The target is a DNA polymerase helix-hairpin-helix motif domain-containing protein from Mycoplasma sp., possibly just one domain of it.

Target sequence (residues unprefixed): MSRGFKFRNIDIYRSLEKTFILHEDNESLIIPLMAIDGLGEQVAKNIVVEREKGSFISEKDFIDRTKINKTQLGKLKALDILNFN

Starting antibody Fv (heavy chain H:, light chain L:, each numbered sequentially): VH: QVQLVQSGGGVVQPRRSLRLSCAASGFTFSKYFMHWVRQAPGKGLEWVAVIFPGLGEIYYADSVKGRFTVSRDNSKNTLYLQMNSLRAEDTSVYYCARERIYLYFDSGGEQPLWTWGQGTLVTVSS VL: QPVLTQPPSASGSPGQRVTISCSGSSSDIGGSRVNWYQQLPGTAPKLLIYSDNNRPSGVPDRFSGSKSGTSASLAISGLQSEDEAVYYCAADGYSDDDLYVFGGGTKLTVL

The two are predicted to dock like this:
Amino acid sequence: MSRGFKFRNIDIYRSLEKTFILHEDNESLIIPLMAIDGLGEQVAKNIVVEREKGSFISEKDFIDRTKINKTQLGKLKALDILNFN
Amino acid sequence: QVQLVQSGGGVVQPRRSLRLSCAASGFTFSKYFMHWVRQAPGKGLEWVAVIFPGLGEIYYADSVKGRFTVSRDNSKNTLYLQMNSLRAEDTSVYYCARERIYLYFDSGGEQPLWTWGQGTLVTVSS
Amino acid sequence: QPVLTQPPSASGSPGQRVTISCSGSSSDIGGSRVNWYQQLPGTAPKLLIYSDNNRPSGVPDRFSGSKSGTSASLAISGLQSEDEAVYYCAADGYSDDDLYVFGGGTKLTVL
Repeated sequence: MSRGFKFRNIDIYRSLEKTFILHEDNESLIIPLMAIDGLGEQVAKNIVVEREKGSFISEKDFIDRTKINKTQLGKLKALDILNFN
Repeated sequence: QVQLVQSGGGVVQPRRSLRLSCAASGFTFSKYFMHWVRQAPGKGLEWVAVIFPGLGEIYYADSVKGRFTVSRDNSKNTLYLQMNSLRAEDTSVYYCARERIYLYFDSGGEQPLWTWGQGTLVTVSS
Repeated sequence: QPVLTQPPSASGSPGQRVTISCSGSSSDIGGSRVNWYQQLPGTAPKLLIYSDNNRPSGVPDRFSGSKSGTSASLAISGLQSEDEAVYYCAADGYSDDDLYVFGGGTKLTVL
């Protein structure tokens, strides 16, 4: 896909709304949030804004702060990128 | 190549049951959202149900809750719609569809975000 | 239950531009993304526009999508006779019961 770059899974605390991020290894790109089909700009922005206020502590907390819908949440869970501890 | 081949339709009497099948090929079946969508003759598209990837959570439209059951058999790469207590208003062409999670990364126009089966007609009449 | 509202019909002459609207709530359209499907007579629906304004491979660039506020629009420029079809918008629902919602469909007639 990208010339010589590998892709890294979405990172809820690093991924931008629309733009890839070059990973510290200089060989990988971190996938943006809106690469997920159906994840709209408002929810992507909510994720980015809310993570700066503090970590997400539960699934309920994530839903309440981001206003994510069930389909979008299901896509994030299928990508194994949500971790609440 | 991604394909969804449907079977199991036909004519059935009210209050009876019918099971629709959607055989999938060309992809890892359990990694995708799989939908049922129906279209009554001369009418628009109506979403019926979805099964999520991974743990396989299932959601139904209010119009079919308690009567229809979605299941999948990963060993046969097949999605099922069990339709019980059928009513005349369930008469429709039923489509299965696959929904992808990611929008990108296709340099050459890979598989569509939504891939549809060919449709199966179910007619519920006396 | 969530509703995406489309005009029931639209028409245009060959070569003209036609637009089809899709209206919903800010949560249904603003928080999600809109897909457009083309259904030719007697066939299964086909994805025409995804994620508001993107075209799948093989879809001509005379089809375009846009979204603003609680409204989405499909535009077809250079209208051709083979564009005669029913067009559906769709988006994720925020309802506990309806996770994917289609508009009522717009029957496009090429005059």

Every structure and binding effect here is a computer prediction, not a measurement.

Q: What does H:F105I do in CDR-H3?

A: It is predicted to be neutral. Phenylalanine rests against the target's F7, F20 and I31, while isoleucine reaches only I31. Neighboring H:Y104 picks up F20, which may compensate. The starting design remains the current lead.

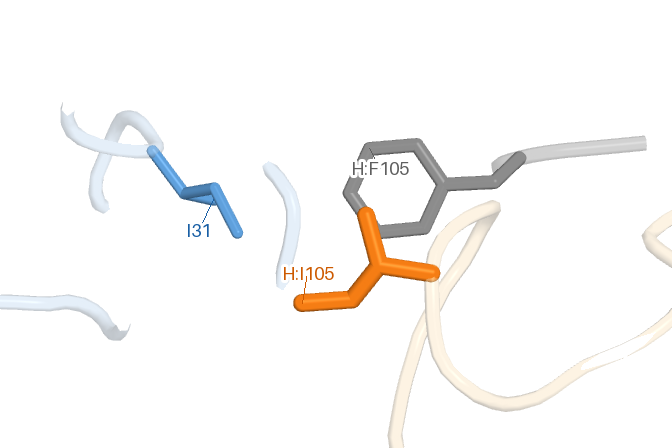
H:F105I beside I31, with the old binder overlaid on the new pose: old side chain gray, new one orange, target residues blue. Throughout, dashed lines are the polar contacts of just the one model drawn; the description keeps to bonds found in a majority of the models.

Q: How does H:F33R + H:Y59Q + H:L103W fare?

A: This candidate is far less likely to bind, by the model, and has no reliable pose. In the current lead, H:F33 lies against G74 and K75, H:Y59 against K70, and H:L103 against A35 and D37. Arginine near K75 could be repelled, but the substitutions cannot be judged separately.

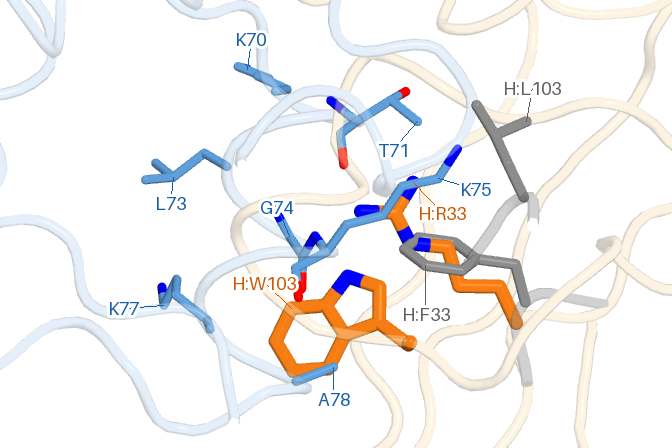
H:L103W and H:F33R overlaid on the earlier pose, with K70, G74 and K75.

Q: And H:F33D + H:I101N + H:Y102W?

A: Predicted affinity is much lower, again without a trustworthy pose. H:I101 normally touches K75 and L79, while H:Y102 hydrogen-bonds to N9 and nestles among I10, I31, A35, I36 and L79. Making H:33 and H:101 polar while enlarging H:102 may spoil this largely hydrophobic fit.

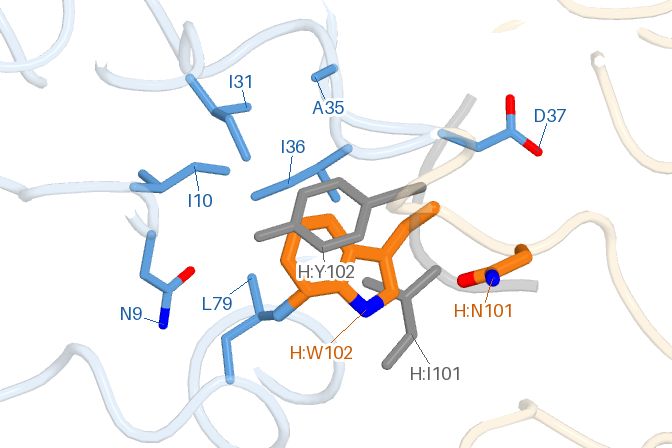
H:Y102W and H:I101N with I10, I36, D37 and L79.

Q: What happens with H:Y102P + H:L103N + L:R33Q?

A: It is predicted to bind far worse and cannot be placed with confidence. The candidate gives up the tyrosine ring, a leucine on A35, and the CDR-L1 arginine that covers G38, L39 and G40. Proline may also distort CDR-H3.

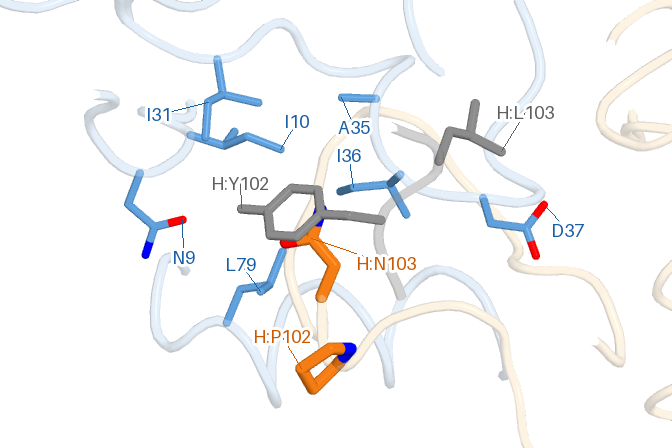
H:Y102P and H:L103N overlaid on the earlier pose, with I31, A35 and D37.

Q: Does H:I101V matter?

A: Predicted affinity is about the same. Valine keeps the backbone hydrogen bond to D37 and the packing against K75 and L79, so isoleucine's extra carbon seems dispensable. The current lead stays.

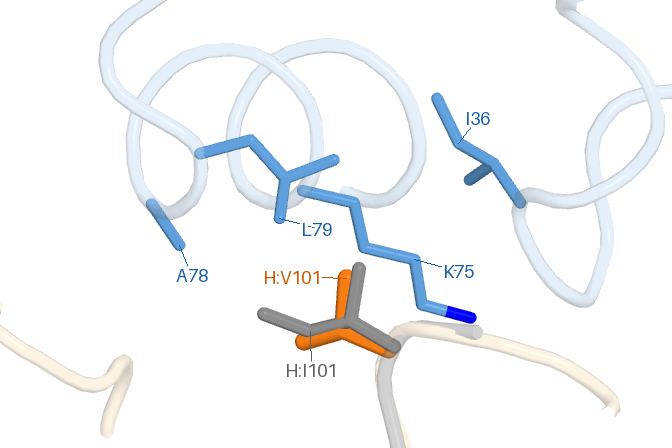
H:I101V with K75, A78 and L79.

Q: What about H:L103R + L:Y94I + L:D96E?

A: The candidate is inferior by the score. H:R103 keeps the backbone bond to A35 and adds a hydrogen bond to M34's backbone, but no longer packs against A35. In CDR-L3, L:I94 loses tyrosine's contact with N69, and L:E96 loses aspartate's salt bridge to K70. Preserving a charge does not guarantee preserving its pairing.

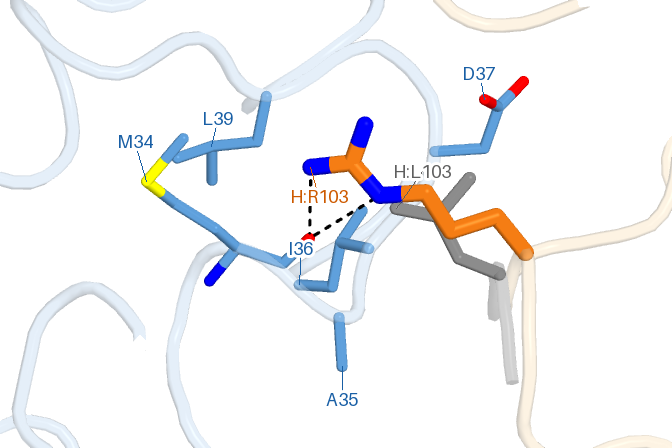
H:L103R with M34, A35 and D37.

Q: How does H:Y104L compare?

A: It is predicted to bind better and becomes the current lead. Tyrosine touches I31 and A35, whereas leucine touches only A35. A smaller nonpolar side chain may let the loop settle more comfortably, though the contacts alone don't explain the gain.

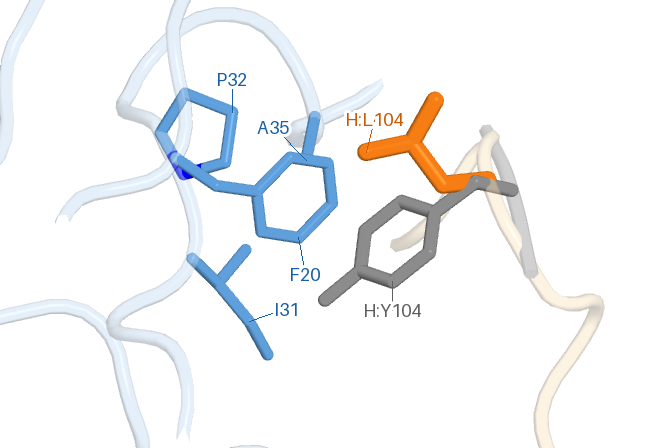
H:Y104L with I31 and A35.

Q: What comes of H:Y59A + L:G31M + L:R33K?

A: Predicted affinity is lower. H:A59 no longer holds K70, and L:K33 stays beside G38 and L39 without arginine's hydrogen bonds to the M34 and L39 backbones. L:M31 trades glycine's backbone bond to G40 for packing against Q42, V43 and K67. Any benefit from that is hidden in the combination.

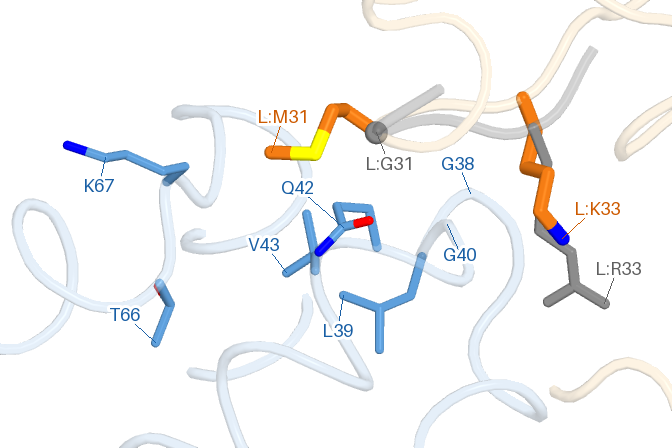
L:G31M and L:R33K with L39, G40, Q42, V43 and K67.

Q: What is the effect of H:Y59H in CDR-H2?

A: The substitution is predicted to be deleterious. Tyrosine lies against K70, which histidine only grazes, and a new contact between H:P53 and A78 does not make up for it. Lysine's long hydrocarbon stem probably favors the larger ring.

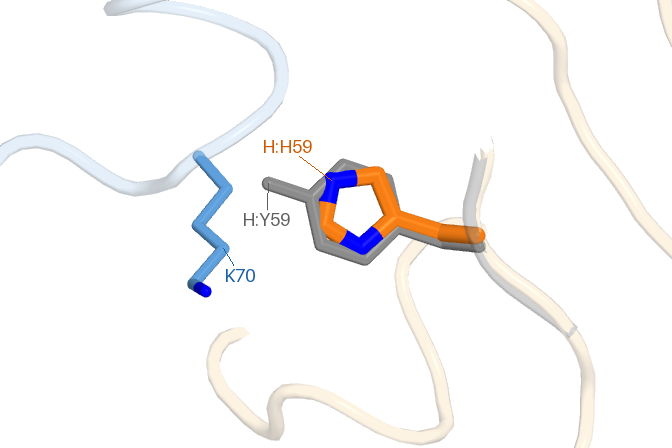
H:Y59H beside K70.

Q: What does H:I101V do now that H:L104 is present?

A: By the score, it is level with the current lead, which stays. Valine still meets K75 and L79. The backbone bond to D37 disappears this time, apparently at little cost.

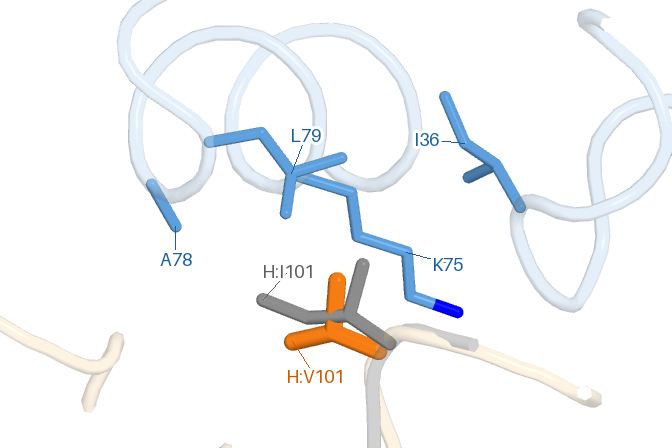
H:I101V with I36, K75 and L79.

Q: How about H:E99S + H:Y102L + L:L99R?

A: This candidate is predicted to bind much worse, with no dependable pose. Serine removes the charge that pairs with K75, leucine cannot make tyrosine's hydrogen bond to N9, and arginine puts a positive charge where L:L99 meets K70. Each could contribute.

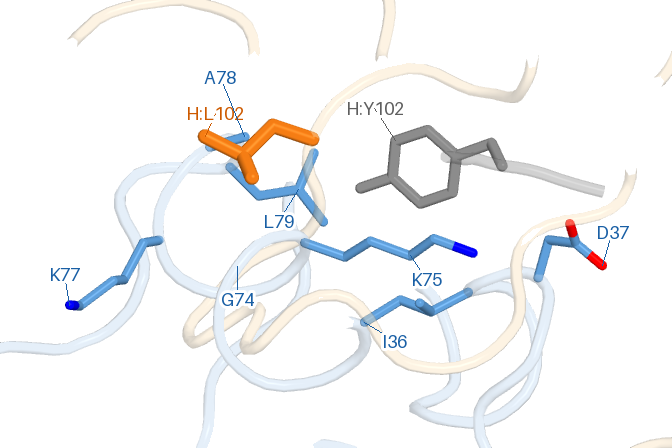
H:Y102L overlaid on the earlier pose, with I36, D37 and L79.

Q: What does H:F52N do in CDR-H2?

A: Predicted affinity is far lower, and the model finds no convincing pose. Phenylalanine covers K70 and G74. Glycine leaves a flat patch on the target helix that suits a ring, and small, polar asparagine probably cannot fill it.

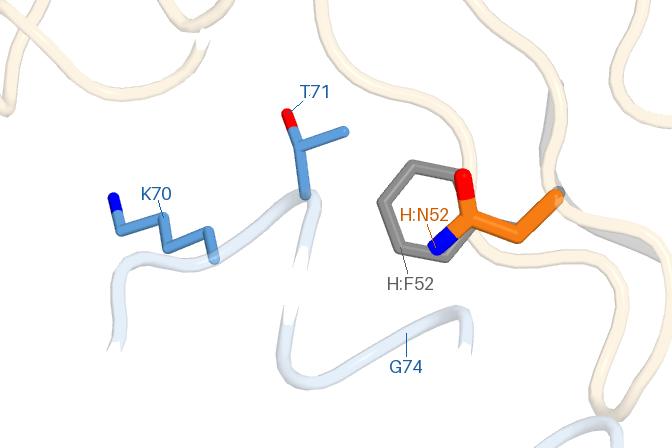
H:F52N with K70, T71 and G74.

Q: Where does H:I101V + H:Y102R + H:L113P land?

A: It is far superior by the score and becomes the current lead. H:R102 leaves tyrosine's contacts with N9, I10, A35 and L79 to lie against D37 and bond to its backbone. H:V101 gives up its own D37 bond and adds A78. H:P113 mostly withdraws from D37, L:Y50 moves against it, and acidic H:E99 is no longer close to it.

A friendlier setting for D37's negative charge may explain the gain, although arginine forms no salt bridge. Valine alone was neutral, which points to the other substitutions or their combination.

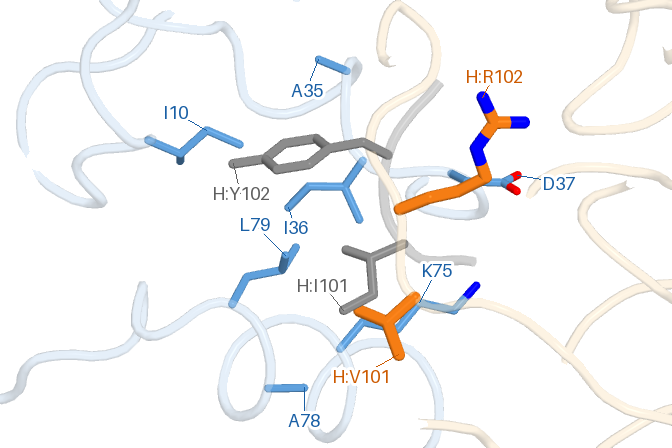
H:Y102R and H:I101V with D37, K75, A78 and L79.

Q: What does L:G31Y do in CDR-L1?

A: The candidate is more likely to bind, by the model, and is carried forward. Tyrosine keeps the backbone hydrogen bond to Q72 and loses the one to G40, but packs against Q42, V43 and K67. Covering this surface seems to outweigh that loss and H:L103's lost packing on A35. Methionine reached the same patch but was never tested alone.

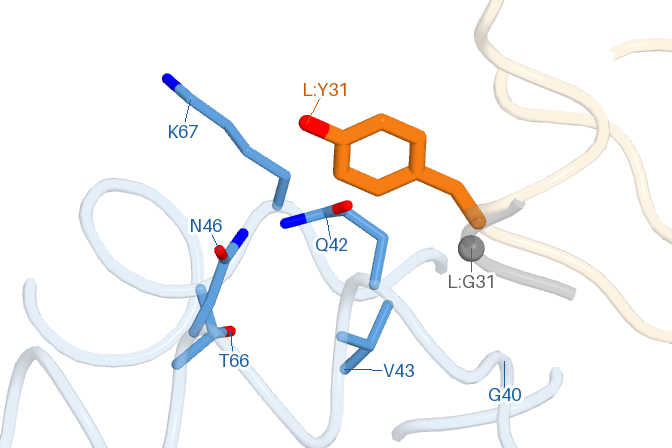
L:G31Y with G40, Q42, V43 and K67.

Q: How does H:R102Y + L:R33Y + L:D92Y perform?

A: It is predicted to be strongly deleterious. H:Y102 leaves D37 for A35, I36 and L79. L:Y33 retains only G38, losing the hydrogen bond to L39's backbone, while L:Y92 touches T71 as aspartate did. A new salt bridge from H:R100 to D37 does not rescue it. Removing both arginines near the target's D37–G40 loop is a plausible cause.

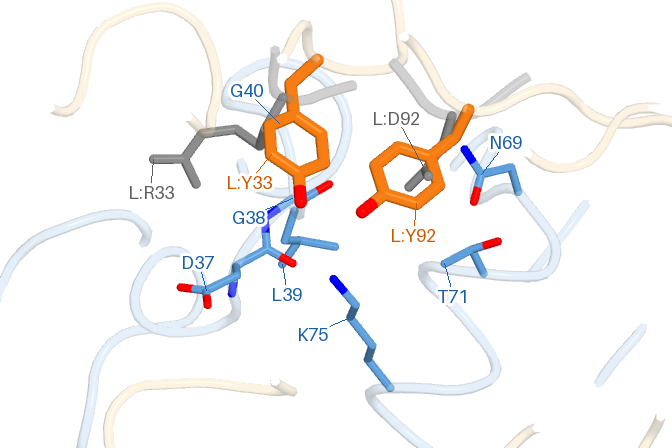
L:R33Y and L:D92Y with G38, L39, G40 and T71.

Q: And H:E99D + H:L104P + L:Y31G?

A: The candidate is far inferior by the score. H:D99 keeps the K75 salt bridge, but L:G31 gives up Q42, V43 and K67 while regaining G40. In the current lead, H:L104 now packs against A35 and D37 and bonds to A35's backbone. Proline, which has no backbone NH, loses that bond and hardly reaches A35. H:R102 also lets go of D37, suggesting a disturbed loop.

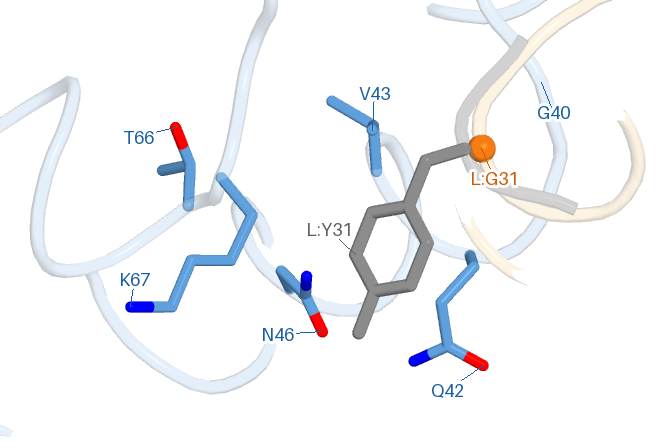
L:Y31G with G40, Q42, V43 and K67.

Q: What about H:L104V?

A: It is predicted to bind about equally well. Valine preserves the A35 backbone bond and the packing on A35 and D37, and H:L103 regains A35. Either aliphatic residue seems to fit, and the current lead keeps leucine.

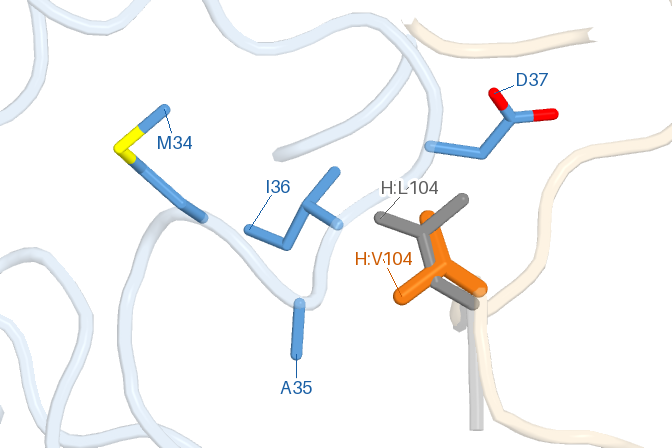
H:L104V with A35, I36 and D37.

The best design overall carries H:I101V + H:Y102R + H:Y104L + H:L113P + L:G31Y. It is predicted to bind far better than the start, with a confidently modelled interface.

Final sequence: VH: QVQLVQSGGGVVQPRRSLRLSCAASGFTFSKYFMHWVRQAPGKGLEWVAVIFPGLGEIYYADSVKGRFTVSRDNSKNTLYLQMNSLRAEDTSVYYCARERVRLLFDSGGEQPPWTWGQGTLVTVSS VL: QPVLTQPPSASGSPGQRVTISCSGSSSDIGYSRVNWYQQLPGTAPKLLIYSDNNRPSGVPDRFSGSKSGTSASLAISGLQSEDEAVYYCAADGYSDDDLYVFGGGTKLTVL

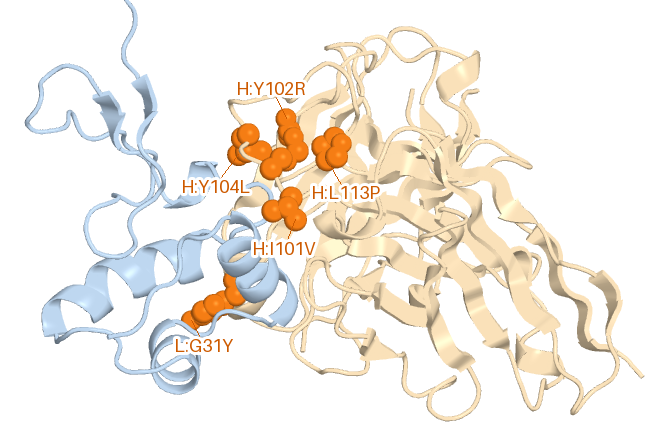
The final complex, with the target pale blue, the binder pale orange and side chains that differ from the start as orange spheres.

Along the target's K70–L79 helix, the predictions favor aromatic rings at H:F52 and H:Y59, and valine or isoleucine at H:101. H:F33 also packs here, and H:E99 and L:D96 pair with K75 and K70, though these were only changed in combinations.

Around A35–G40, they favor leucine or valine at H:104, with its backbone free to bond to A35, and the pairing of H:R102 with H:P113, whose separate contributions are unknown. L:R33 holds the L39 backbone, and every candidate replacing it scored lower, always alongside other substitutions. Tyrosine is favored over glycine at L:31 to cover Q42, V43 and K67, while the hydrophobic contact at H:105 tolerated isoleucine in the starting design.

The clearest thing to avoid is a smaller, polar side chain at H:52 or H:59. Proline at H:102 or H:104, and new positive charges facing K70 or K75, are also suspect, though that evidence comes only from combined substitutions.